# Reading a nanobody interface on a hexapeptide-repeat transferase

An aspartate in a loop of the target, a bacterial hexapeptide-repeat transferase, meets the starting nanobody in two ways: its side chain forms a salt bridge while its backbone hydrogen-bonds to the binder's CDR3 loop. All structures and changes in binding described here are predicted, and none has been measured.

Target sequence: MKIQNNVSVYQGVTIEDEVFVGPSAVFTNDFRPRAQNPDWTITPTLVRRGASIGANATLVCGIEVGEYAMIAAGSVVTKDVQPYQLVAGNPARPKGWVDEKGEVVSRDVDTPPQRG

Starting nanobody: EVQLVESGGGLVQPGGSLRLSCAASGFDISYFFISWVRQAPGKGLEWIGRIGGEGSTNYNPSLKSLVTISRDNSKNTLYLQMNSLRAEDTATYYCARPSAGLLPDVVGVGGLAYWGQGTTVTVSS

In silico complex, binder last:
Amino acid sequence: MKIQNNVSVYQGVTIEDEVFVGPSAVFTNDFRPRAQNPDWTITPTLVRRGASIGANATLVCGIEVGEYAMIAAGSVVTKDVQPYQLVAGNPARPKGWVDEKGEVVSRDVDTPPQRG
Amino acid sequence: EVQLVESGGGLVQPGGSLRLSCAASGFDISYFFISWVRQAPGKGLEWIGRIGGEGSTNYNPSLKSLVTISRDNSKNTLYLQMNSLRAEDTATYYCARPSAGLLPDVVGVGGLAYWGQGTTVTVSS
Repeated sequence: MKIQNNVSVYQGVTIEDEVFVGPSAVFTNDFRPRAQNPDWTITPTLVRRGASIGANATLVCGIEVGEYAMIAAGSVVTKDVQPYQLVAGNPARPKGWVDEKGEVVSRDVDTPPQRG
Repeated sequence: EVQLVESGGGLVQPGGSLRLSCAASGFDISYFFISWVRQAPGKGLEWIGRIGGEGSTNYNPSLKSLVTISRDNSKNTLYLQMNSLRAEDTATYYCARPSAGLLPDVVGVGGLAYWGQGTTVTVSS
């Protein structure tokens, strides 16, 4: 995995092998962020093998980023990302599908390409 | 058309084991987190867990020790292995897939758009 400068990775974030985390990406780990919350709990965030997280992306706690998914720079990801899915924006929305090398193989949001 | 078909349900004794299948057609399972969900008679839906396209799993913590989700991409099929079954595991079991155009919720049944008809498991002596 590669984690660039100024990345904030908090307790409760699991980042698997081959993940790229761009500079200034931010992970949150609590839906109810109050400094004096006595019931503060960590909501896990899972970043699966091969995913790419663009620069300045924000990942809200409690999401799972699928294998080889690609999160465009500057995105605010508030929900799960499917395997091989390309997402962008604030809030992030599906934009298409990528391969294991991160190359866009389809911009048809609703119909992923056939792999076999 | 997107289809999910569950099978493998039936009558099983307490303490027994059962493997359910979910055959998918109309899409490649490698592109989705696909969930197993159950509904006991007269109860609401209970999310069991899901599996990603490369085998990553996520489970309901209350069921994690009892179940294993797996997949066979060559058959476009996923499985739910259940062990040490109890009477409270009597339910209809569904597999379900999210819409490609919407991001799913991390845990739970929100965002699941395509459902199978379900397969019924009865745990009874």

Residues are numbered sequentially along each chain, without an antibody numbering scheme. The aspartate is target Asp80, which joins target Glu64 in pairing with binder Arg50. Nearby, binder Asp105 pairs with target Lys79. The aromatic residues of CDR1 cover a surface that includes target Gln82, Tyr84 and Trp97, while CDR2 hydrogen-bonds to target Glu67. Every mutation is in the binder and is judged against the best design so far.

## Trial 1

What happens when Y31L/E54A/L103K alters all three CDRs?

Result: Predicted affinity is far lower, so the starting design stays. Binder Tyr31 originally rests against target Tyr84, Trp97, Pro112, Pro113 and Arg115, binder Glu54 hydrogen-bonds to target Tyr84, and binder Leu103 touches target Lys79. Losing the ring or bringing two lysines together could be costly, but the variant cannot be placed reliably and the causes cannot be separated.

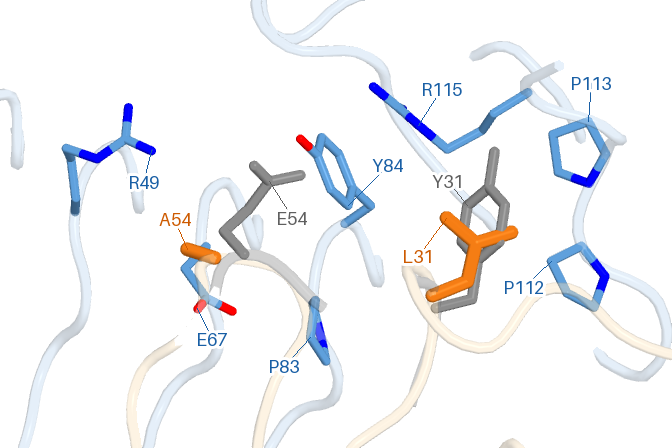
Y31L/E54A laid onto the earlier pose near target Glu67, Tyr84 and Pro112, with old side chains gray, new ones orange and target residues blue. Each close-up shows one of several predicted models, with close polar atoms joined by dashes; the text goes by what most predictions agree on, which may be fewer bonds.

## Trial 2

How does V106R, a long charged replacement in CDR3, fare?

Result: The calculation strongly favors it, and V106R is carried forward. The valine sits against target Gly62, Ile63 and Asp80. Arginine keeps the backbone hydrogen bond to Asp80, lies along target Leu46 and Glu64, and hydrogen-bonds to the target backbone at Pro44 and Gly62. Its reach and positive charge probably suit this acidic neighborhood, although binder Thr57 loses a hydrogen bond to target Arg48.

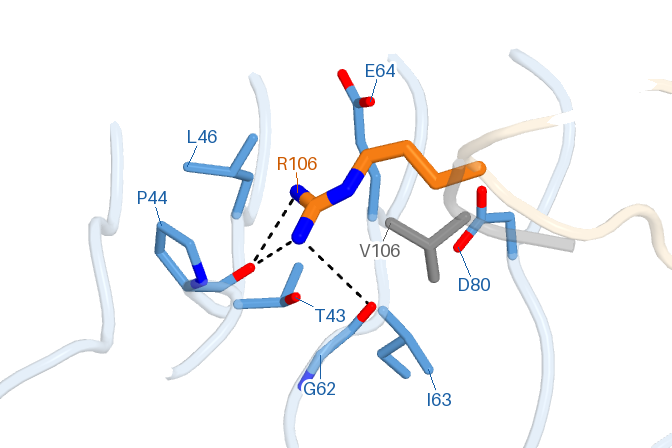
V106R beside target Pro44, Leu46, Gly62, Glu64 and Asp80.

## Trial 3

What does F33I/N58S/R106E do, with one mutation in each CDR?

Result: It is strongly disfavored by the calculation and set aside. It removes the ring of binder Phe33 from target Gln82 and Pro83, shortens binder Asn58, which hydrogen-bonds to target Glu64, and reverses the charge at position 106. Repulsion from target Glu64 and Asp80 is plausible, but no dependable structure emerges to check it.

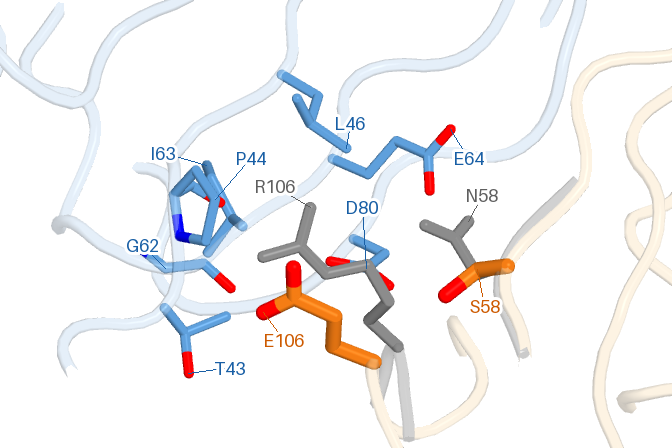
R106E/N58S laid onto the earlier pose near target Leu46, Glu64 and Asp80.

## Trial 4

How does CDR3 respond to A100F?

Result: Predicted affinity drops sharply, and alanine stays. Binder Ala100 touches target Asp110 while its backbone hydrogen-bonds to target Gln85. A phenyl ring may be too bulky for such a close approach, though the variant's placement is uncertain.

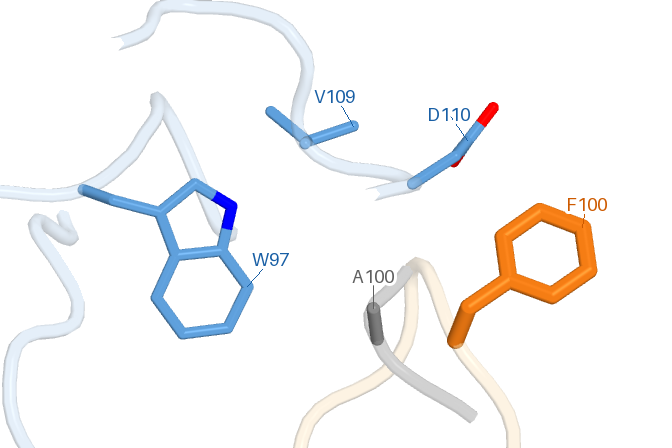
A100F with target Trp97, Val109 and Asp110.

## Trial 5

What follows from Y31E/G53A/L102I, spread across the three CDRs?

Result: The calculation strongly disfavors the combination, which is dropped. Beforehand, binder Gly53 makes a backbone hydrogen bond to target Glu67, and binder Leu102 only grazes target Pro94. The new contacts are uncertain. Glutamate seems a poor substitute for binder Tyr31 among the target's aromatic and proline rings, but it is not tested alone.

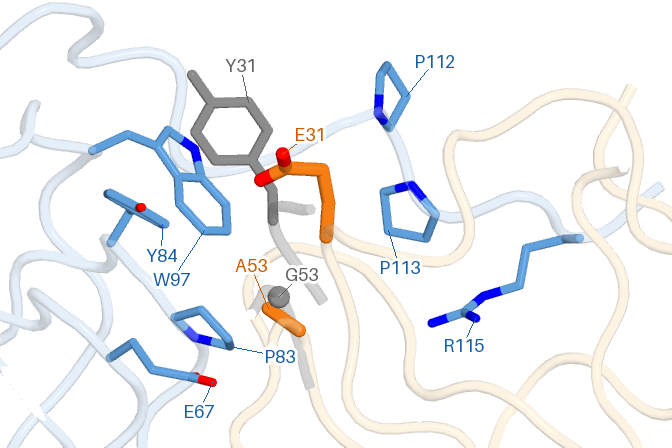
Y31E/G53A near target Glu67, Tyr84, Trp97 and Pro112.

## Trial 6

What is the effect of D28K/F33I/G52L in CDR1 and CDR2?

Result: Predicted affinity is much lower, and none of these mutations is kept. Binder Asp28 lies against target Arg115, which could repel a lysine. Binder Phe33 again loses its ring, and leucine adds bulk where binder Gly52 skims target Glu67. With no reliable model of the complex, any of these could be responsible.

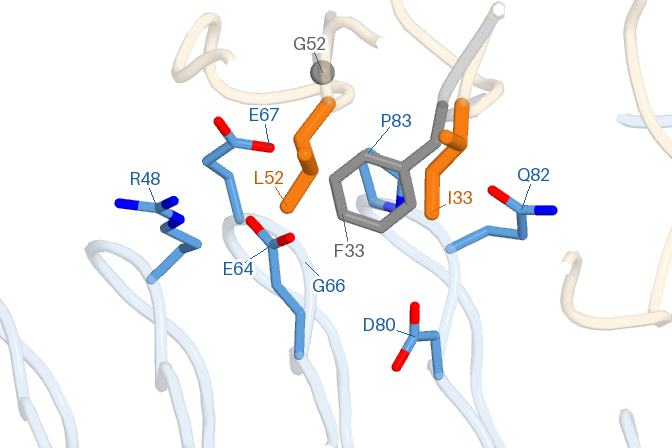
F33I/G52L laid onto the earlier pose near target Glu64, Glu67, Gln82 and Pro83.

## Trial 7

What does L102I in CDR3 do alone?

Result: Predicted affinity is essentially unchanged, so leucine remains. Both isomers only brush target Pro94. This suggests that the loss in trial 5 comes from Y31E, G53A or both.

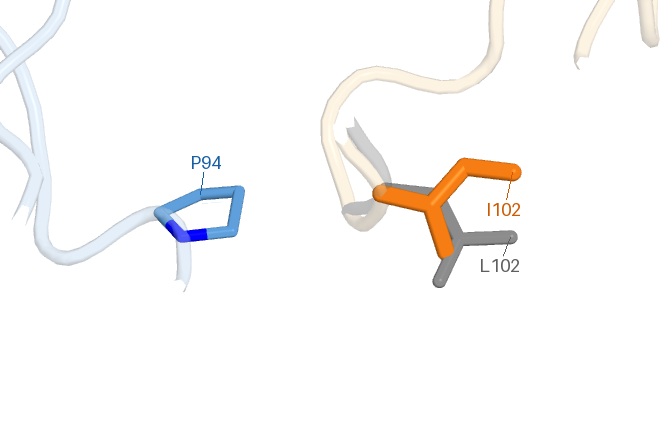
L102I next to target Pro94.

## Trial 8

How does E54H/L103M/V107G, in CDR2 and CDR3, compare?

Result: It is favored by the calculation and becomes the best design so far. Binder Glu54 sits near the like-charged target Glu100. Histidine removes that pairing, keeps the contacts with target Glu67 and Tyr68, and hydrogen-bonds to target Tyr84. Flexible binder Met103 retains leucine's contacts with target Lys79, Val87, Ala92 and Pro94, adding Asp80 and Arg93.

Binder position 107 has no lasting contact in either form. Elsewhere, CDR3 gains backbone hydrogen bonds while CDR1 loses some contacts. Less repulsion and fuller packing may both contribute.

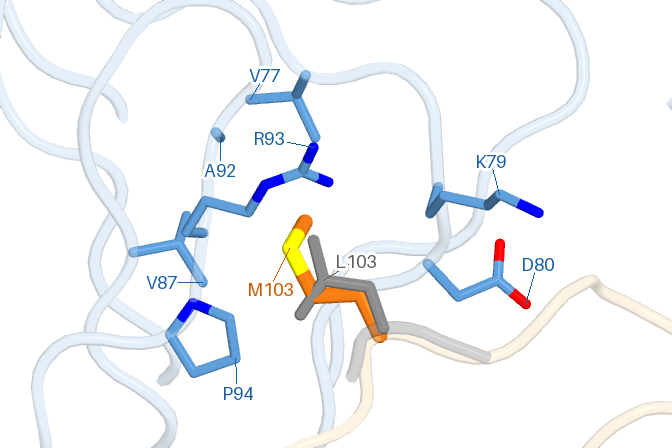
L103M among target Lys79, Asp80, Val87, Ala92, Arg93 and Pro94.

## Trial 9

What happens when M103A changes that CDR3 position again?

Result: Predicted affinity is lower, and methionine is retained. Alanine makes a backbone hydrogen bond with target Asp80 and touches Gln82, but no longer reaches the target patch around Val87, Ala92 and Pro94. A long nonpolar side chain appears useful here, though this does not rank methionine against leucine.

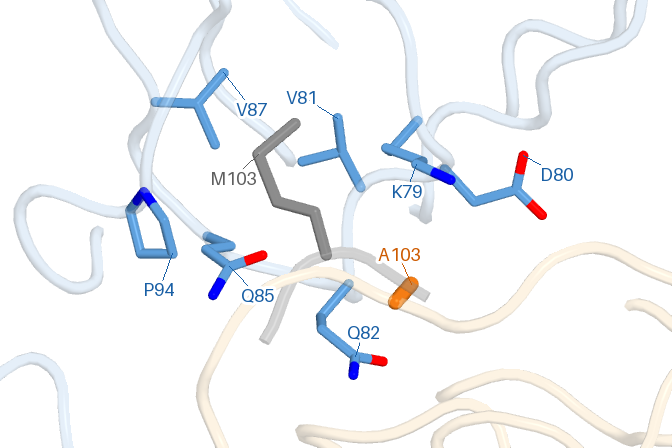
M103A with target Asp80, Gln82, Val87 and Pro94.

## Trial 10

How does F32T/N58Q/Y59R, in CDR1 and CDR2, turn out?

Result: The set is strongly disfavored by the calculation and is not kept. At binder position 32, threonine still touches target Pro112 but loses Gln82. Binder Gln58 preserves the hydrogen bond to target Glu64 and adds contact with Leu46, while neither residue at binder position 59 steadily meets the target. The missing ring is a suspect, but these modest contact changes do not explain so large a loss.

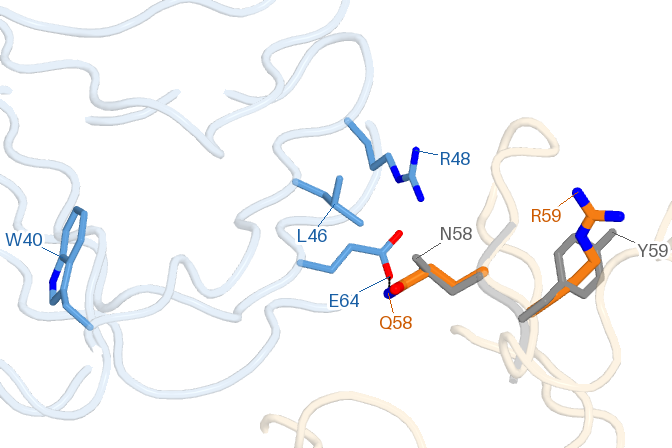
N58Q/Y59R near target Trp40, Leu46, Arg48 and Glu64.

## Trial 11

What comes of F27L in CDR1?

Result: The calculation shows no clear preference, and phenylalanine stays. Neither side chain makes sustained contact with the target, which probably explains why this ring can be replaced.

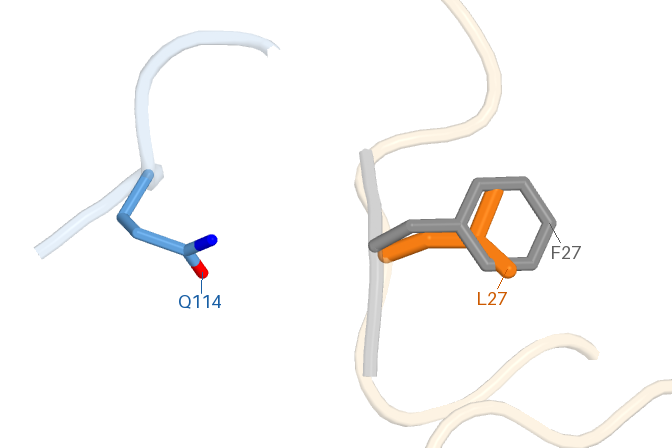
F27L with target Gln114.

## Trial 12

What does G52H do in CDR2?

Result: Predicted affinity falls steeply, so glycine remains. Glycine lightly touches target Glu67 and Pro83, whereas histidine leans on target Arg48 and hydrogen-bonds to Glu67. However, binder Ser56 loses its own bond to that glutamate, and CDR3 loses backbone bonds to target Gln85 and Val109. The added bulk may disturb how the loops sit.

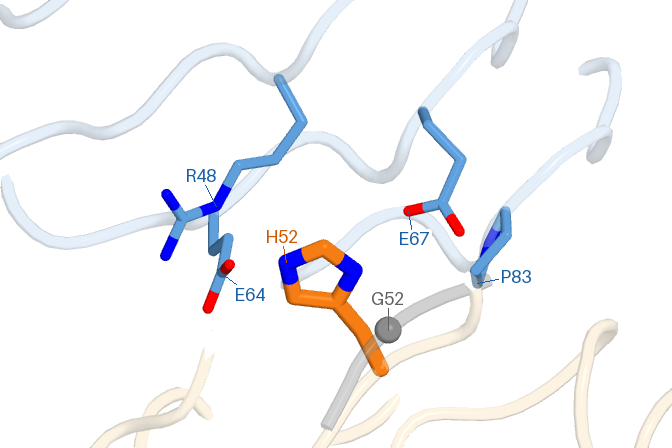
G52H beside target Arg48, Glu64, Glu67 and Pro83.

## Trial 13

How does A100W fare in CDR3?

Result: The calculation strongly disfavors it, and alanine is kept. Tryptophan preserves alanine's contacts and adds target Trp97, Val109, Thr111 and Pro112. Meanwhile, binder Tyr31 loses target Pro112, and binder Phe32 loses target Gln82. Together with A100F, this suggests that a large ring here crowds its neighbors, costing more than its extra contacts return.

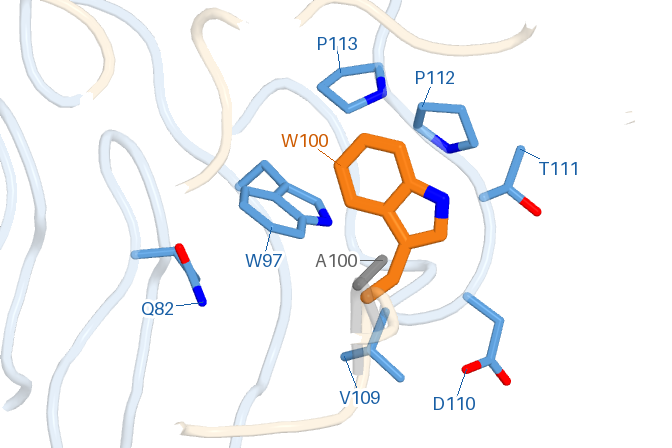
A100W among target Trp97, Val109, Asp110, Thr111 and Pro112.

## Trial 14

What is the effect of G107N in CDR3?

Result: Predicted affinity stays about level, and glycine is retained. Neither residue engages the target consistently. Binder Gly101 loses its backbone hydrogen bond with target Val109, apparently at little cost.

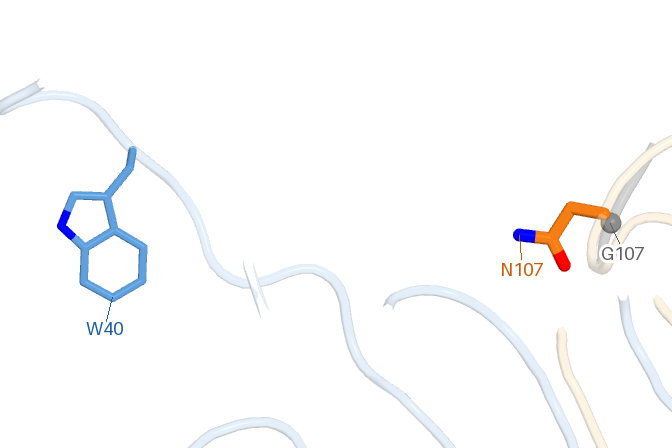
G107N with target Trp40.

## Trial 15

What happens with S30I/P104V, in CDR1 and CDR3?

Result: Predicted affinity is higher, and both mutations are carried forward. Binder Ile30 rests against target Tyr84, which serine hardly reaches. Binder Val104 keeps the backbone hydrogen bond with target Asp80 but gives up proline's packing on Asp80 and Gln82.

Binder Phe32 regains target Trp97, and binder Phe33 recovers its backbone bond to target Gln82, while CDR3 loses some backbone bonds. Added nonpolar contact or an altered loop shape could explain the gain, since neither mutation is tested alone.

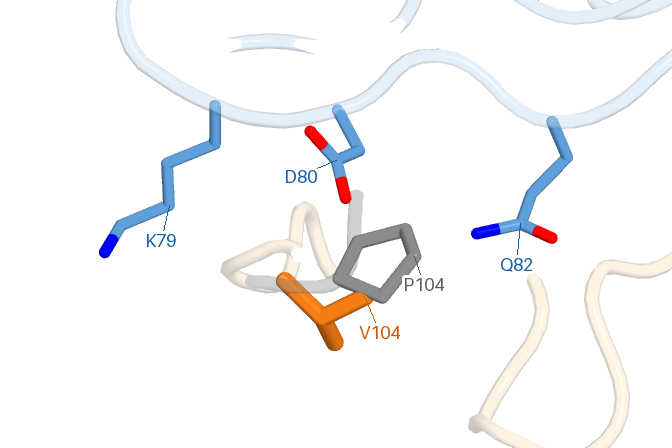
P104V near target Lys79, Asp80 and Gln82.

## What this target wants from a binder

The best design overall comes from trial 15 and carries S30I/E54H/L103M/P104V/V106R/V107G. Its predicted affinity is far higher than the starting design's, and its interface is modelled with confidence.

Final nanobody: EVQLVESGGGLVQPGGSLRLSCAASGFDIIYFFISWVRQAPGKGLEWIGRIGGHGSTNYNPSLKSLVTISRDNSKNTLYLQMNSLRAEDTATYYCARPSAGLMVDRGGVGGLAYWGQGTTVTVSS

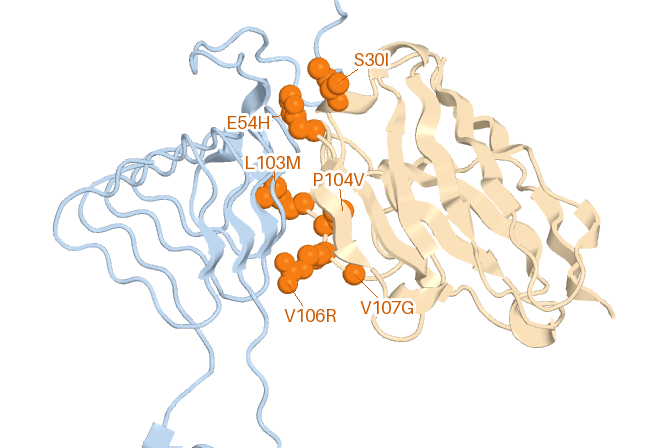
The whole final complex, with the target pale blue, the binder pale orange and side chains that differ from the start as orange spheres.

The predictions most clearly favor arginine at binder position 106, reaching the target backbone at Pro44. They also favor a long nonpolar side chain at binder position 103, over target Val87, Ala92 and Pro94. The preferred designs keep the aromatic binder residues Tyr31, Phe32 and Phe33, and the best also has Ile30 and His54 against target Tyr84, though the evidence for these positions comes from combined mutations.

Polar contacts complete the modelled interface. Binder Arg50 pairs with target Glu64 and Asp80, binder Asp105 pairs with target Lys79, CDR2 hydrogen-bonds to target Glu67, and the CDR3 backbone holds target Asp80.

The predictions favor keeping binder positions 52 and 100 small, even when larger residues add contacts. Less certainly, they argue against stripping the rings from binder positions 31 to 33 or placing like charges across the interface. Binder positions 27, 102 and 107, which make little side-chain contact with the target, tolerate the replacements tried.